# A nanobody against a Sphingobium DUF1330 protein

The nanobody covers a surface where a helix runs through a short loop into a β-strand. This surface belongs to a DUF1330 domain-containing protein from Sphingobium, possibly represented here by a single domain. All structures and binding effects come from computation, not experiment.

Target: MPMPTTMVVHMRIHDSGWLREYSEAVPPLLAEYGAYSFSAGKQVHRLEGTAPPPDRIAVIEFPSREAVEAFMADERYQKYKHMREAGSSSQIFIYPNAVPARGFA

Starting nanobody: QVQLVESGGGLVQAGGSLKVSCAASGRTKKPYLMAWFRQAPGKEREFVSGIGLKGFSYYADSVKGRFTISRDNTKNTVSLQMDSLKPEDTAVYYCAAVTSGWGNYRSPSSYDYWGQGTQVTVSS

Computed backbone of the complex, before any changes:
């Protein structure tokens, strides 16, 4: 059974010139892979710790890990991936959405 | 504008199988996400299953392993094969679609287009 999979993006933006093109082109590609549900925050505040917060955090739900992998490999996305890599420092993590049976851990 | 027409509902005994289908017509742009919701008498409409343009799918926990969603992009149809049916699966099944924007795939308010529904009744 495929498990819905969450992608979390922490982004530090070095140059903003690519953002408009990226934000127009990438969401339709994500939607094709079922990644319709997401949230993004641009006013990131640190509540605890010493590391500076990223400029943006995005949380995106995919139907499965396979959907994530297929999106990341999509030829149409590669141009935009390179734009993001040149214009930002991003960390991207994924995890399967767990359904707790008897506890959080 | 997109029109959605469901078909394939009916009466079946518990443990049986049924397939419902939904044909999308109208505008030329293919929906990014198509989904099935269901509504039993006195209950809120709930998410059952959804499928994106590339064929990746979601299922509600209550139907995982019993229901299979599929999509034919050539015919703009989505189908839901329902196996091992239980009386609690009795509901009107609605097809829904979204062509743009963002939202929560589990929420009915996120979908722009809706069919009229098809009744599925599972007798014990």
């Amino acid at each position: 059974m495929p498990m819905p999979t969450t992608m979390v993006v922490h982004m530090r933006i070095h140059d903003s010139g690519w953002l408009r093109e990226y934000s127009e082109a990438v969401p339709p590609l994500l939607a094709e892979y079922g990644a319709y549900s997401f949230s993004a925050g641009k006013q990131v505040h640190r509540l605890e710790g010493t590391a500076p917060p990223p400029d943006r955090i995005a949380v995106i739900e995919f139907p499965s890990r396979e959907a994530v992998e297929a999106f990341m490999a999509d030829e149409r996305y590669q141009k935009y991936k390179h734009m993001r890599e040149a214009g930002s420092s991003s960390q991207i993590f994924i995890y399967p959405n767990a359904v707790p049976a008897r506890g959080f851990a | 504008q997109v029109q959605l027409v469901e078909s394939g509902g009916g009466l079946v005994q518990a443990g049986g199988s049924l397939k419902v289908s939904c044909a999308a017509s109208g505008r030329t742009k293919k929906p990014y996400l198509m989904a099935w919701f269901r509504q039993a008498p006195g209950k809120e409409r709930e998410f059952v299953s959804g499928i994106g343009l590339k064929g990746f799918s979601y299922y509600a926990d209550s139907v995982k392993g019993r229901f299979t969603i599929s999509r034919d992009n050539t015919k703009n149809t989505v189908s839901l094969q329902m196996d091992s049916l239980k009386p609690e699966d009795t509901a009107v099944y609605y097809c829904a679609a979204v062509t743009s924007g963002w939202g929560n795939y589990r929420s009915p308010s996120s979908y722009d287009y809706w069919g009229q529904g098809t009744q599925v009744t599972v007798s014990s």

Numbering is sequential along each chain, not an antibody scheme. Substitutions always belong to the binder, and each candidate is compared with the parent, the best design so far.

## CDR2 and the neighbouring loops

What happens with p.Leu53Arg/p.Tyr58Arg in CDR2 and p.Gly103Leu in CDR3?

Result: The combination is predicted to destabilize the complex. The arginines form salt bridges with target Glu32 and Glu61, but Arg53 also approaches the like-charged target Arg76. Position 58 loses packing on target Gly34 and Phe62, and Leu103 lacks the glycine's backbone hydrogen bonds to target Tyr36 and Ser37. These costs may outweigh the new charge pairs.

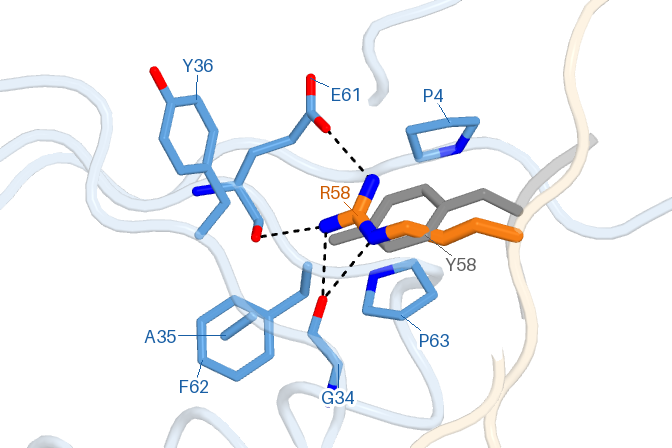
Close-up of p.Tyr58Arg with target Gly34, Glu61 and Pro63; old side chains are gray, new ones orange and target residues blue. Only one of the repeated predictions is pictured each time, with dashes for its possible hydrogen bonds; the discussion ignores those that don't recur across predictions.

How does the binder take p.Leu33Phe in CDR1 with p.Gly52Arg/p.Phe56Met in CDR2?

Result: This is predicted to be very harmful. No reliable pose emerges. In the parent, Leu33 rests on target Tyr36, Gly52 skims target Glu32 and Gly34, and Phe56 covers target Tyr33 and Pro63. An arginine may not fit where glycine sits.

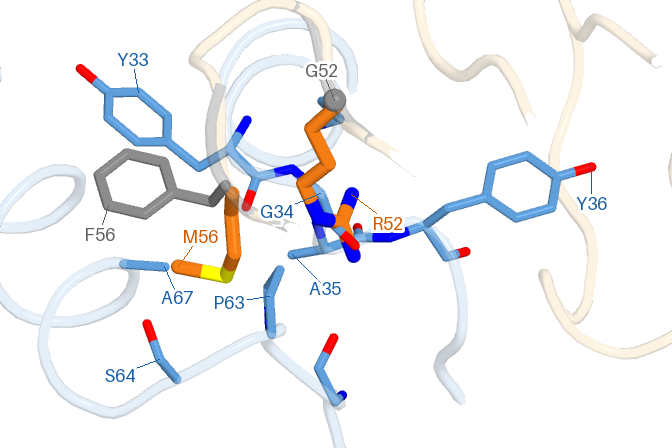
Substitutions p.Gly52Arg/p.Phe56Met on the parent's pose, with target Tyr33, Gly34 and Pro63.

What about p.Leu53Arg, paired with p.Ser107Tyr in CDR3?

Result: The pair is predicted to stabilize the complex and becomes the parent. Arg53 keeps the leucine's packing and backbone hydrogen bond with target Glu32 and adds a salt bridge. Position 107 has no steady contact before or after, so the charge pair is the plausible, though unisolated, explanation.

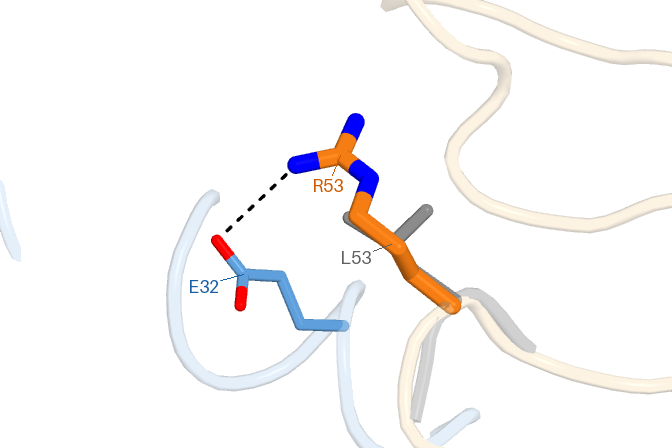
Substitution p.Leu53Arg beside target Glu32.

Where does p.Leu33Phe/p.Phe56Arg/p.Tyr58Trp lead?

Result: It is predicted to destabilize the complex severely, and its placement is uncertain. Arginine puts a charge where Phe56 lies against target Tyr33, Pro63, Ala67 and Ala70, a largely nonpolar patch. Tryptophan adds bulk where Tyr58 meets target Gly34 and Pro63. Either could be responsible, as could Phe33.

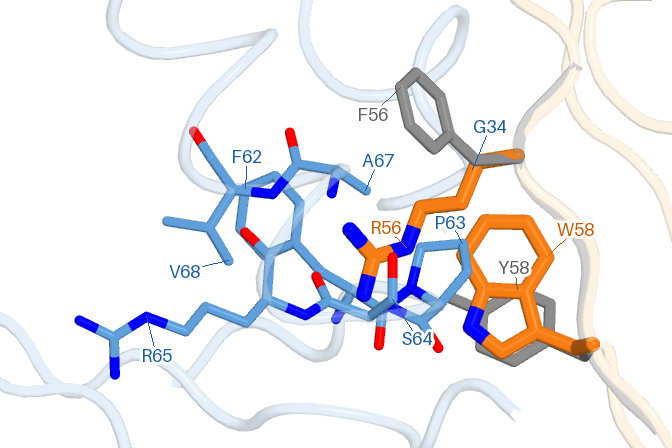
Substitutions p.Phe56Arg/p.Tyr58Trp on the parent's pose, with target Gly34, Pro63 and Ala67.

## The helix and the strand edge

What follows from one substitution in each CDR, p.Lys30Ser/p.Ser57Ala/p.Gly103Val?

Result: The set is predicted to be helpful and is carried forward. Gly103 only grazes the target in the parent, whereas Val103 packs on target Tyr36 and forms a backbone hydrogen bond with target Phe38. Valine favours extended backbones, which may suit a strand edge. Ser30 and Ala57 make no steady contact.

The pose also shifts. Binder Tyr32 reaches target Pro27 and binder Gly52 hydrogen-bonds to target Tyr36, while binder Arg53 and Lys54 give up their backbone bonds to target Glu32.

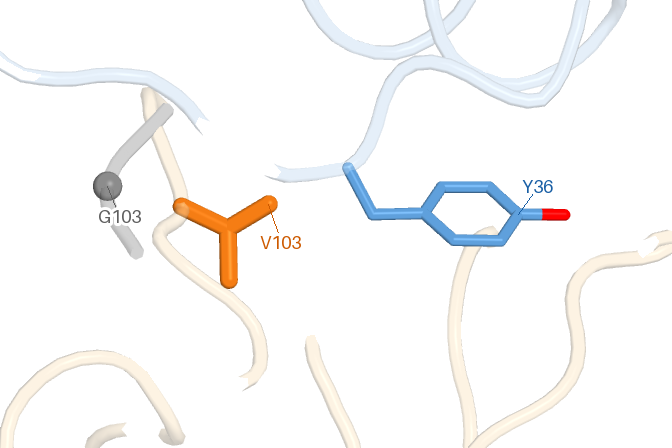
Substitution p.Gly103Val beside target Tyr36, with the earlier binder laid onto the new pose.

How does p.Tyr32Lys in CDR1 fare with p.Asn104Gly/p.Tyr105Trp in CDR3?

Result: The trio is predicted to be strongly harmful, leaving no dependable pose. The parent's Tyr32 lies on target Pro27, Pro28 and Ala31, and aromatic rings generally suit prolines better than lysine does. Tyr105 pairs backbones with target Tyr36, an arrangement that a larger ring and a flexible neighbouring glycine might disturb.

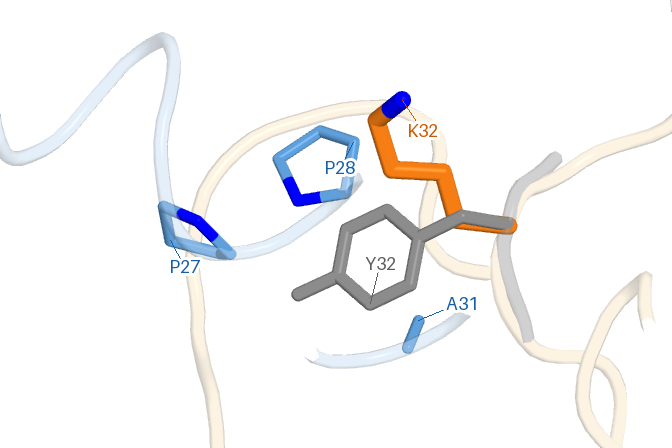
Substitution p.Tyr32Lys on the parent's pose, with target Pro27, Pro28 and Ala31.

And p.Tyr32Leu/p.Ile51Leu/p.Gly101Phe, spread across the CDRs?

Result: This is predicted to destabilize the complex greatly. The binder cannot be placed with confidence. Leucine stays nonpolar but removes the ring from the target's prolines, and Phe101 adds bulk where glycine skims target Ser23 and Pro27. Ile51 is only marginally in contact to begin with.

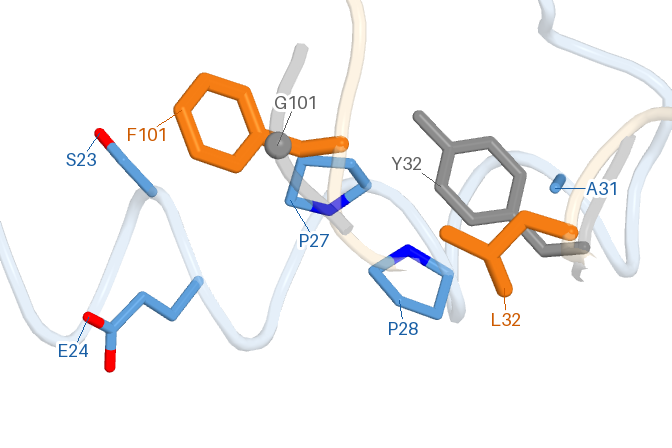
Substitutions p.Tyr32Leu/p.Gly101Phe on the parent's pose, with target Ser23, Pro27 and Pro28.

What does p.Leu33Ile do alongside p.Trp102Asn in CDR3?

Result: The pair is predicted to be harmful. Trp102 packs against target Tyr22, Ser23, Val26, Pro27, Leu30 and Phe38, and hydrogen-bonds to Ser23. The small, polar asparagine leaves that mostly hydrophobic site for target Tyr36 and Ser37 as the pose shifts. Ile33 also loses the leucine's contact with target Tyr36.

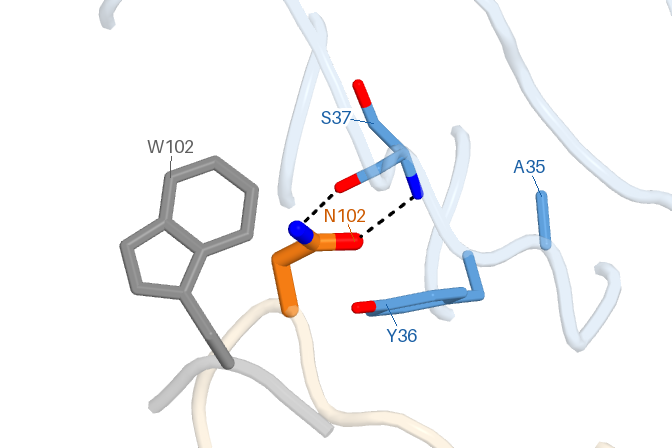
Substitution p.Trp102Asn near target Tyr36 and Ser37, with the parent laid onto the new pose.

## The acidic flanks and the connecting loop

What is the effect of p.Lys54Asn in CDR2 with p.Arg106Ser in CDR3?

Result: Together they are predicted to be very harmful, with no trustworthy pose. The parent's Lys54 leans on target Glu32, while Arg106 hydrogen-bonds to target Ser37 and forms a salt bridge with target Glu61. Short, neutral side chains probably serve these acidic sites poorly.

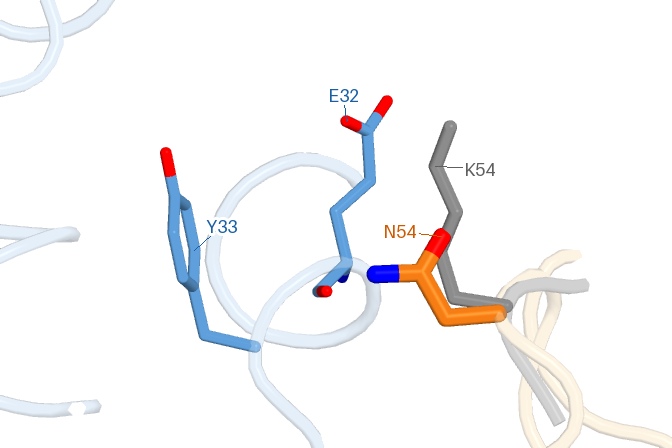
Substitution p.Lys54Asn on the parent's pose, with target Glu32 and Tyr33.

How about p.Leu33Val/p.Arg53Thr/p.Asn104His?

Result: The candidate is predicted to destabilize the complex sharply. His104 gains packing on target Tyr36 and Phe38, but Val33 loses Tyr36 and Thr53 cannot keep the salt bridge to target Glu32. The shifted pose also brings binder Lys54 near target Arg76, a potentially repulsive pairing.

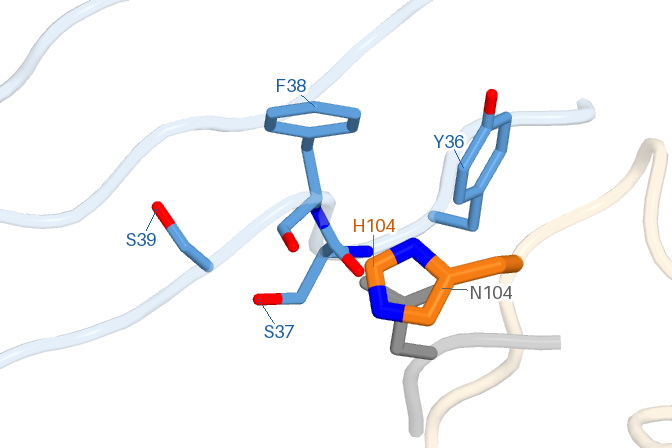
Substitution p.Asn104His with target Tyr36, Ser37 and Phe38.

What if two glycines become threonines, p.Gly52Thr/p.Gly101Thr?

Result: This is predicted to be highly harmful. Both gain packing, Thr52 on target Tyr33 and Gly34, and Thr101 on target Pro27 and Ala31. Yet the pose moves, and target Tyr36 loses its hydrogen bond with position 52 and its packing with binder Leu33. The glycines may allow a close approach that side chains prevent.

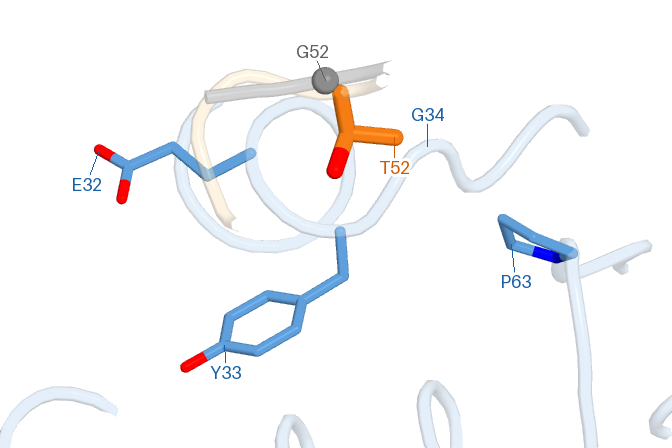
Substitution p.Gly52Thr near target Tyr33 and Gly34, with the parent laid onto the new pose.

## Around target Tyr36 and Ser37

What comes of three β-branched residues, p.Leu33Ile/p.Phe56Val/p.Tyr105Thr?

Result: They are predicted to destabilize the complex severely, and no convincing pose is found. All three original residues pack on target Tyr36, and Phe56 and Tyr105 also hydrogen-bond to it through their backbones. Replacements that branch near the backbone and reach less far may fail to enclose it.

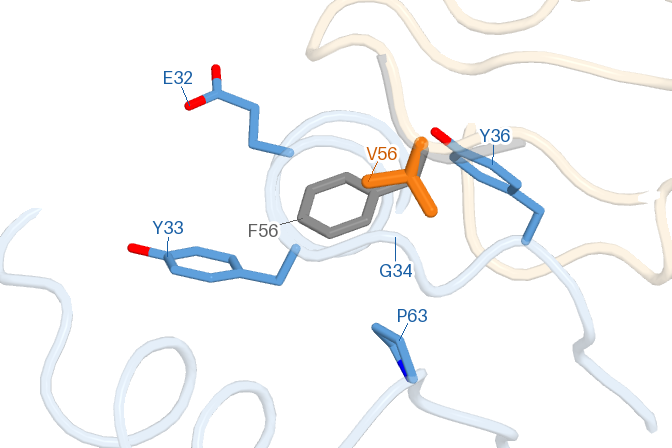
Substitution p.Phe56Val on the parent's pose, with target Tyr33, Gly34 and Tyr36.

How does the polar set p.Leu33Ser/p.Ile51Asp/p.Asn104Ser behave?

Result: It is predicted to be very harmful, with the pose again unresolved. Serine removes Leu33's nonpolar surface from target Tyr36. Ile51 and Asn104 only brush the target, but position 51 usually faces a nanobody's core, where aspartate could unsettle CDR2.

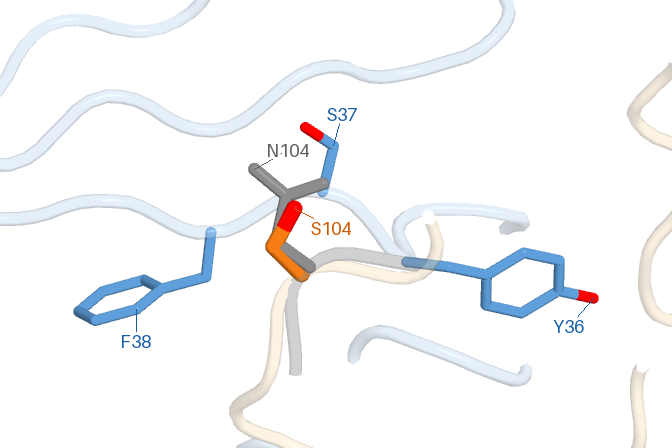
Substitution p.Asn104Ser on the parent's pose, with target Tyr36, Ser37 and Phe38.

What happens with p.Arg53Lys/p.Asn104Leu/p.Tyr105Leu?

Result: This combination is predicted to destabilize the complex greatly. Lys53 retains the charge but not the salt bridge to target Glu32. Leu104 packs along target Ser37 to Ser39, yet the backbone bonds from binder 103 to target Phe38 and binder 105 to target Tyr36 disappear. Added packing apparently cannot replace that pairing.

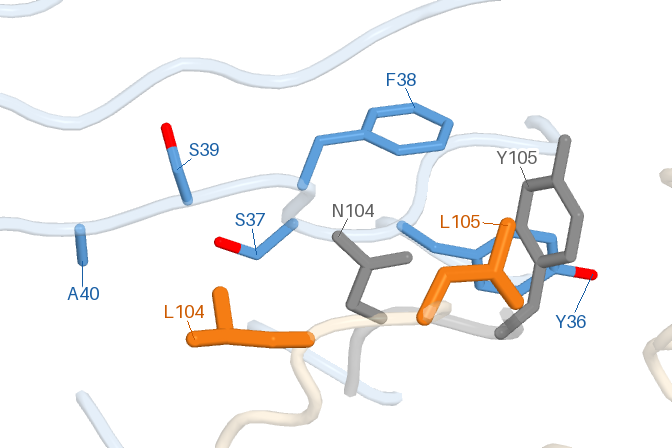
Substitutions p.Asn104Leu/p.Tyr105Leu along target Tyr36 to Ser39.

What about p.Ile51Asp/p.Phe56Ile, both in CDR2?

Result: The pair is predicted to be strongly harmful. Ile56 keeps target Tyr33 but loses Gly34, Tyr36 and Pro63, including the backbone bond to Tyr36. Asp51 makes no steady contact, so any harm from it is probably indirect.

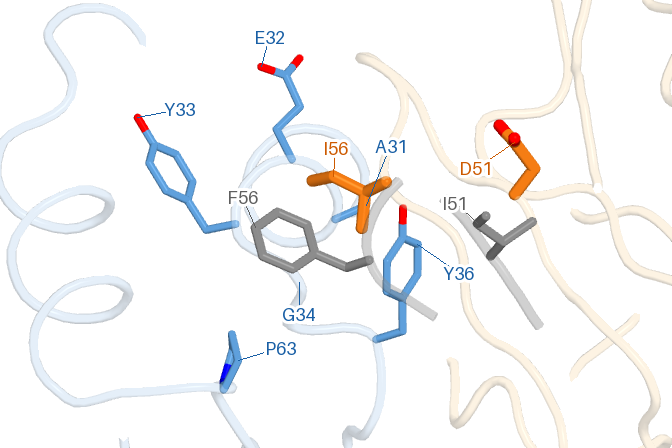
Substitutions p.Ile51Asp/p.Phe56Ile with target Tyr33, Tyr36 and Pro63.

How does p.Trp102Asn fare when its partner is p.Arg106Phe?

Result: These are predicted to destabilize the complex severely. The binder takes a different pose, with Asn102 on target Ser37 instead of the helix. Phe106 has no steady contact, forfeiting the arginine's bonds to target Ser37 and Glu61. That extra loss may explain the larger drop than with p.Leu33Ile/p.Trp102Asn.

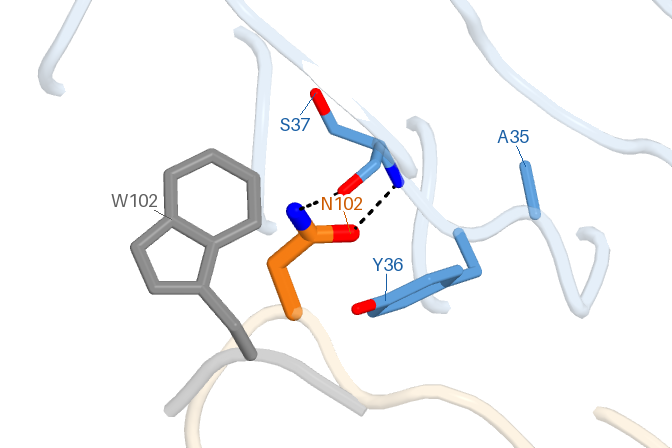
Substitution p.Trp102Asn near target Tyr36 and Ser37, with the parent laid onto the new pose.

What if two CDR2 aromatics become aliphatic, p.Phe56Leu/p.Tyr58Ile?

Result: The pair is predicted to stabilize the complex and is kept. Leu56 packs only on target Tyr33 but, unlike Ile56, preserves the backbone bond to target Tyr36. Ile58 still packs on Tyr36, though the tyrosine's hydrogen bond to target Gly34 is gone. Binder Asn104 gains a hydrogen bond to target Ser37. With so much contact lost, the interactions only partly explain the gain.

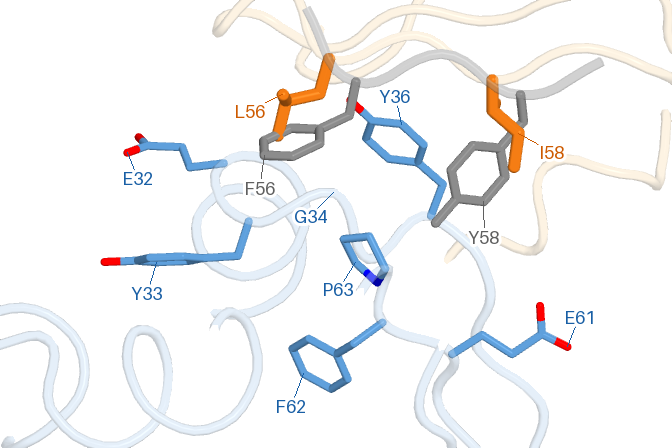
Substitutions p.Phe56Leu/p.Tyr58Ile with target Tyr33, Gly34 and Tyr36.

## What this surface asks of a binder

The best design carries p.Lys30Ser/p.Leu53Arg/p.Phe56Leu/p.Ser57Ala/p.Tyr58Ile/p.Gly103Val/p.Ser107Tyr. Its modelled interface is confident, and its complex is predicted to be far more stable than the starting one.

Final nanobody: QVQLVESGGGLVQAGGSLKVSCAASGRTKSPYLMAWFRQAPGKEREFVSGIGRKGLAIYADSVKGRFTISRDNTKNTVSLQMDSLKPEDTAVYYCAAVTSGWVNYRYPSSYDYWGQGTQVTVSS

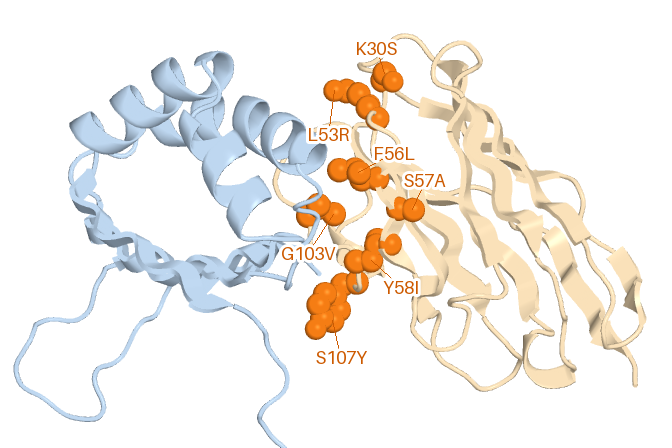
The final complex, target pale blue and binder pale orange, with side chains that differ from the start as orange spheres.

Every candidate combines substitutions, so individual preferences remain inferences. The predictions favor surrounding target Tyr36 with nonpolar packing from binder Leu33, Ile58, Val103 and Tyr105, and with backbone hydrogen bonds from Gly52, Leu56 and Tyr105.

On the target's helix they favor aromatic rings: binder Trp102 in the hydrophobic site between helix and strand, and binder Tyr32 on the prolines. Along the strand they favor backbone pairing of binder Val103 with target Phe38, polar Asn104 at target Ser37, and Arg106 reaching target Glu61. Binder Lys54 rests on target Glu32. Arg53 arrives in a favourable candidate, although its salt bridge is not among the final contacts.

The predictions argue against enlarging binder Gly52 or Gly101, replacing the rings at 32, 102 or 105, changing Leu33, placing aspartate at 51, or removing the charge at 106. Above all, they disfavor new packing gained at the cost of backbone hydrogen bonds to the target's loop and strand.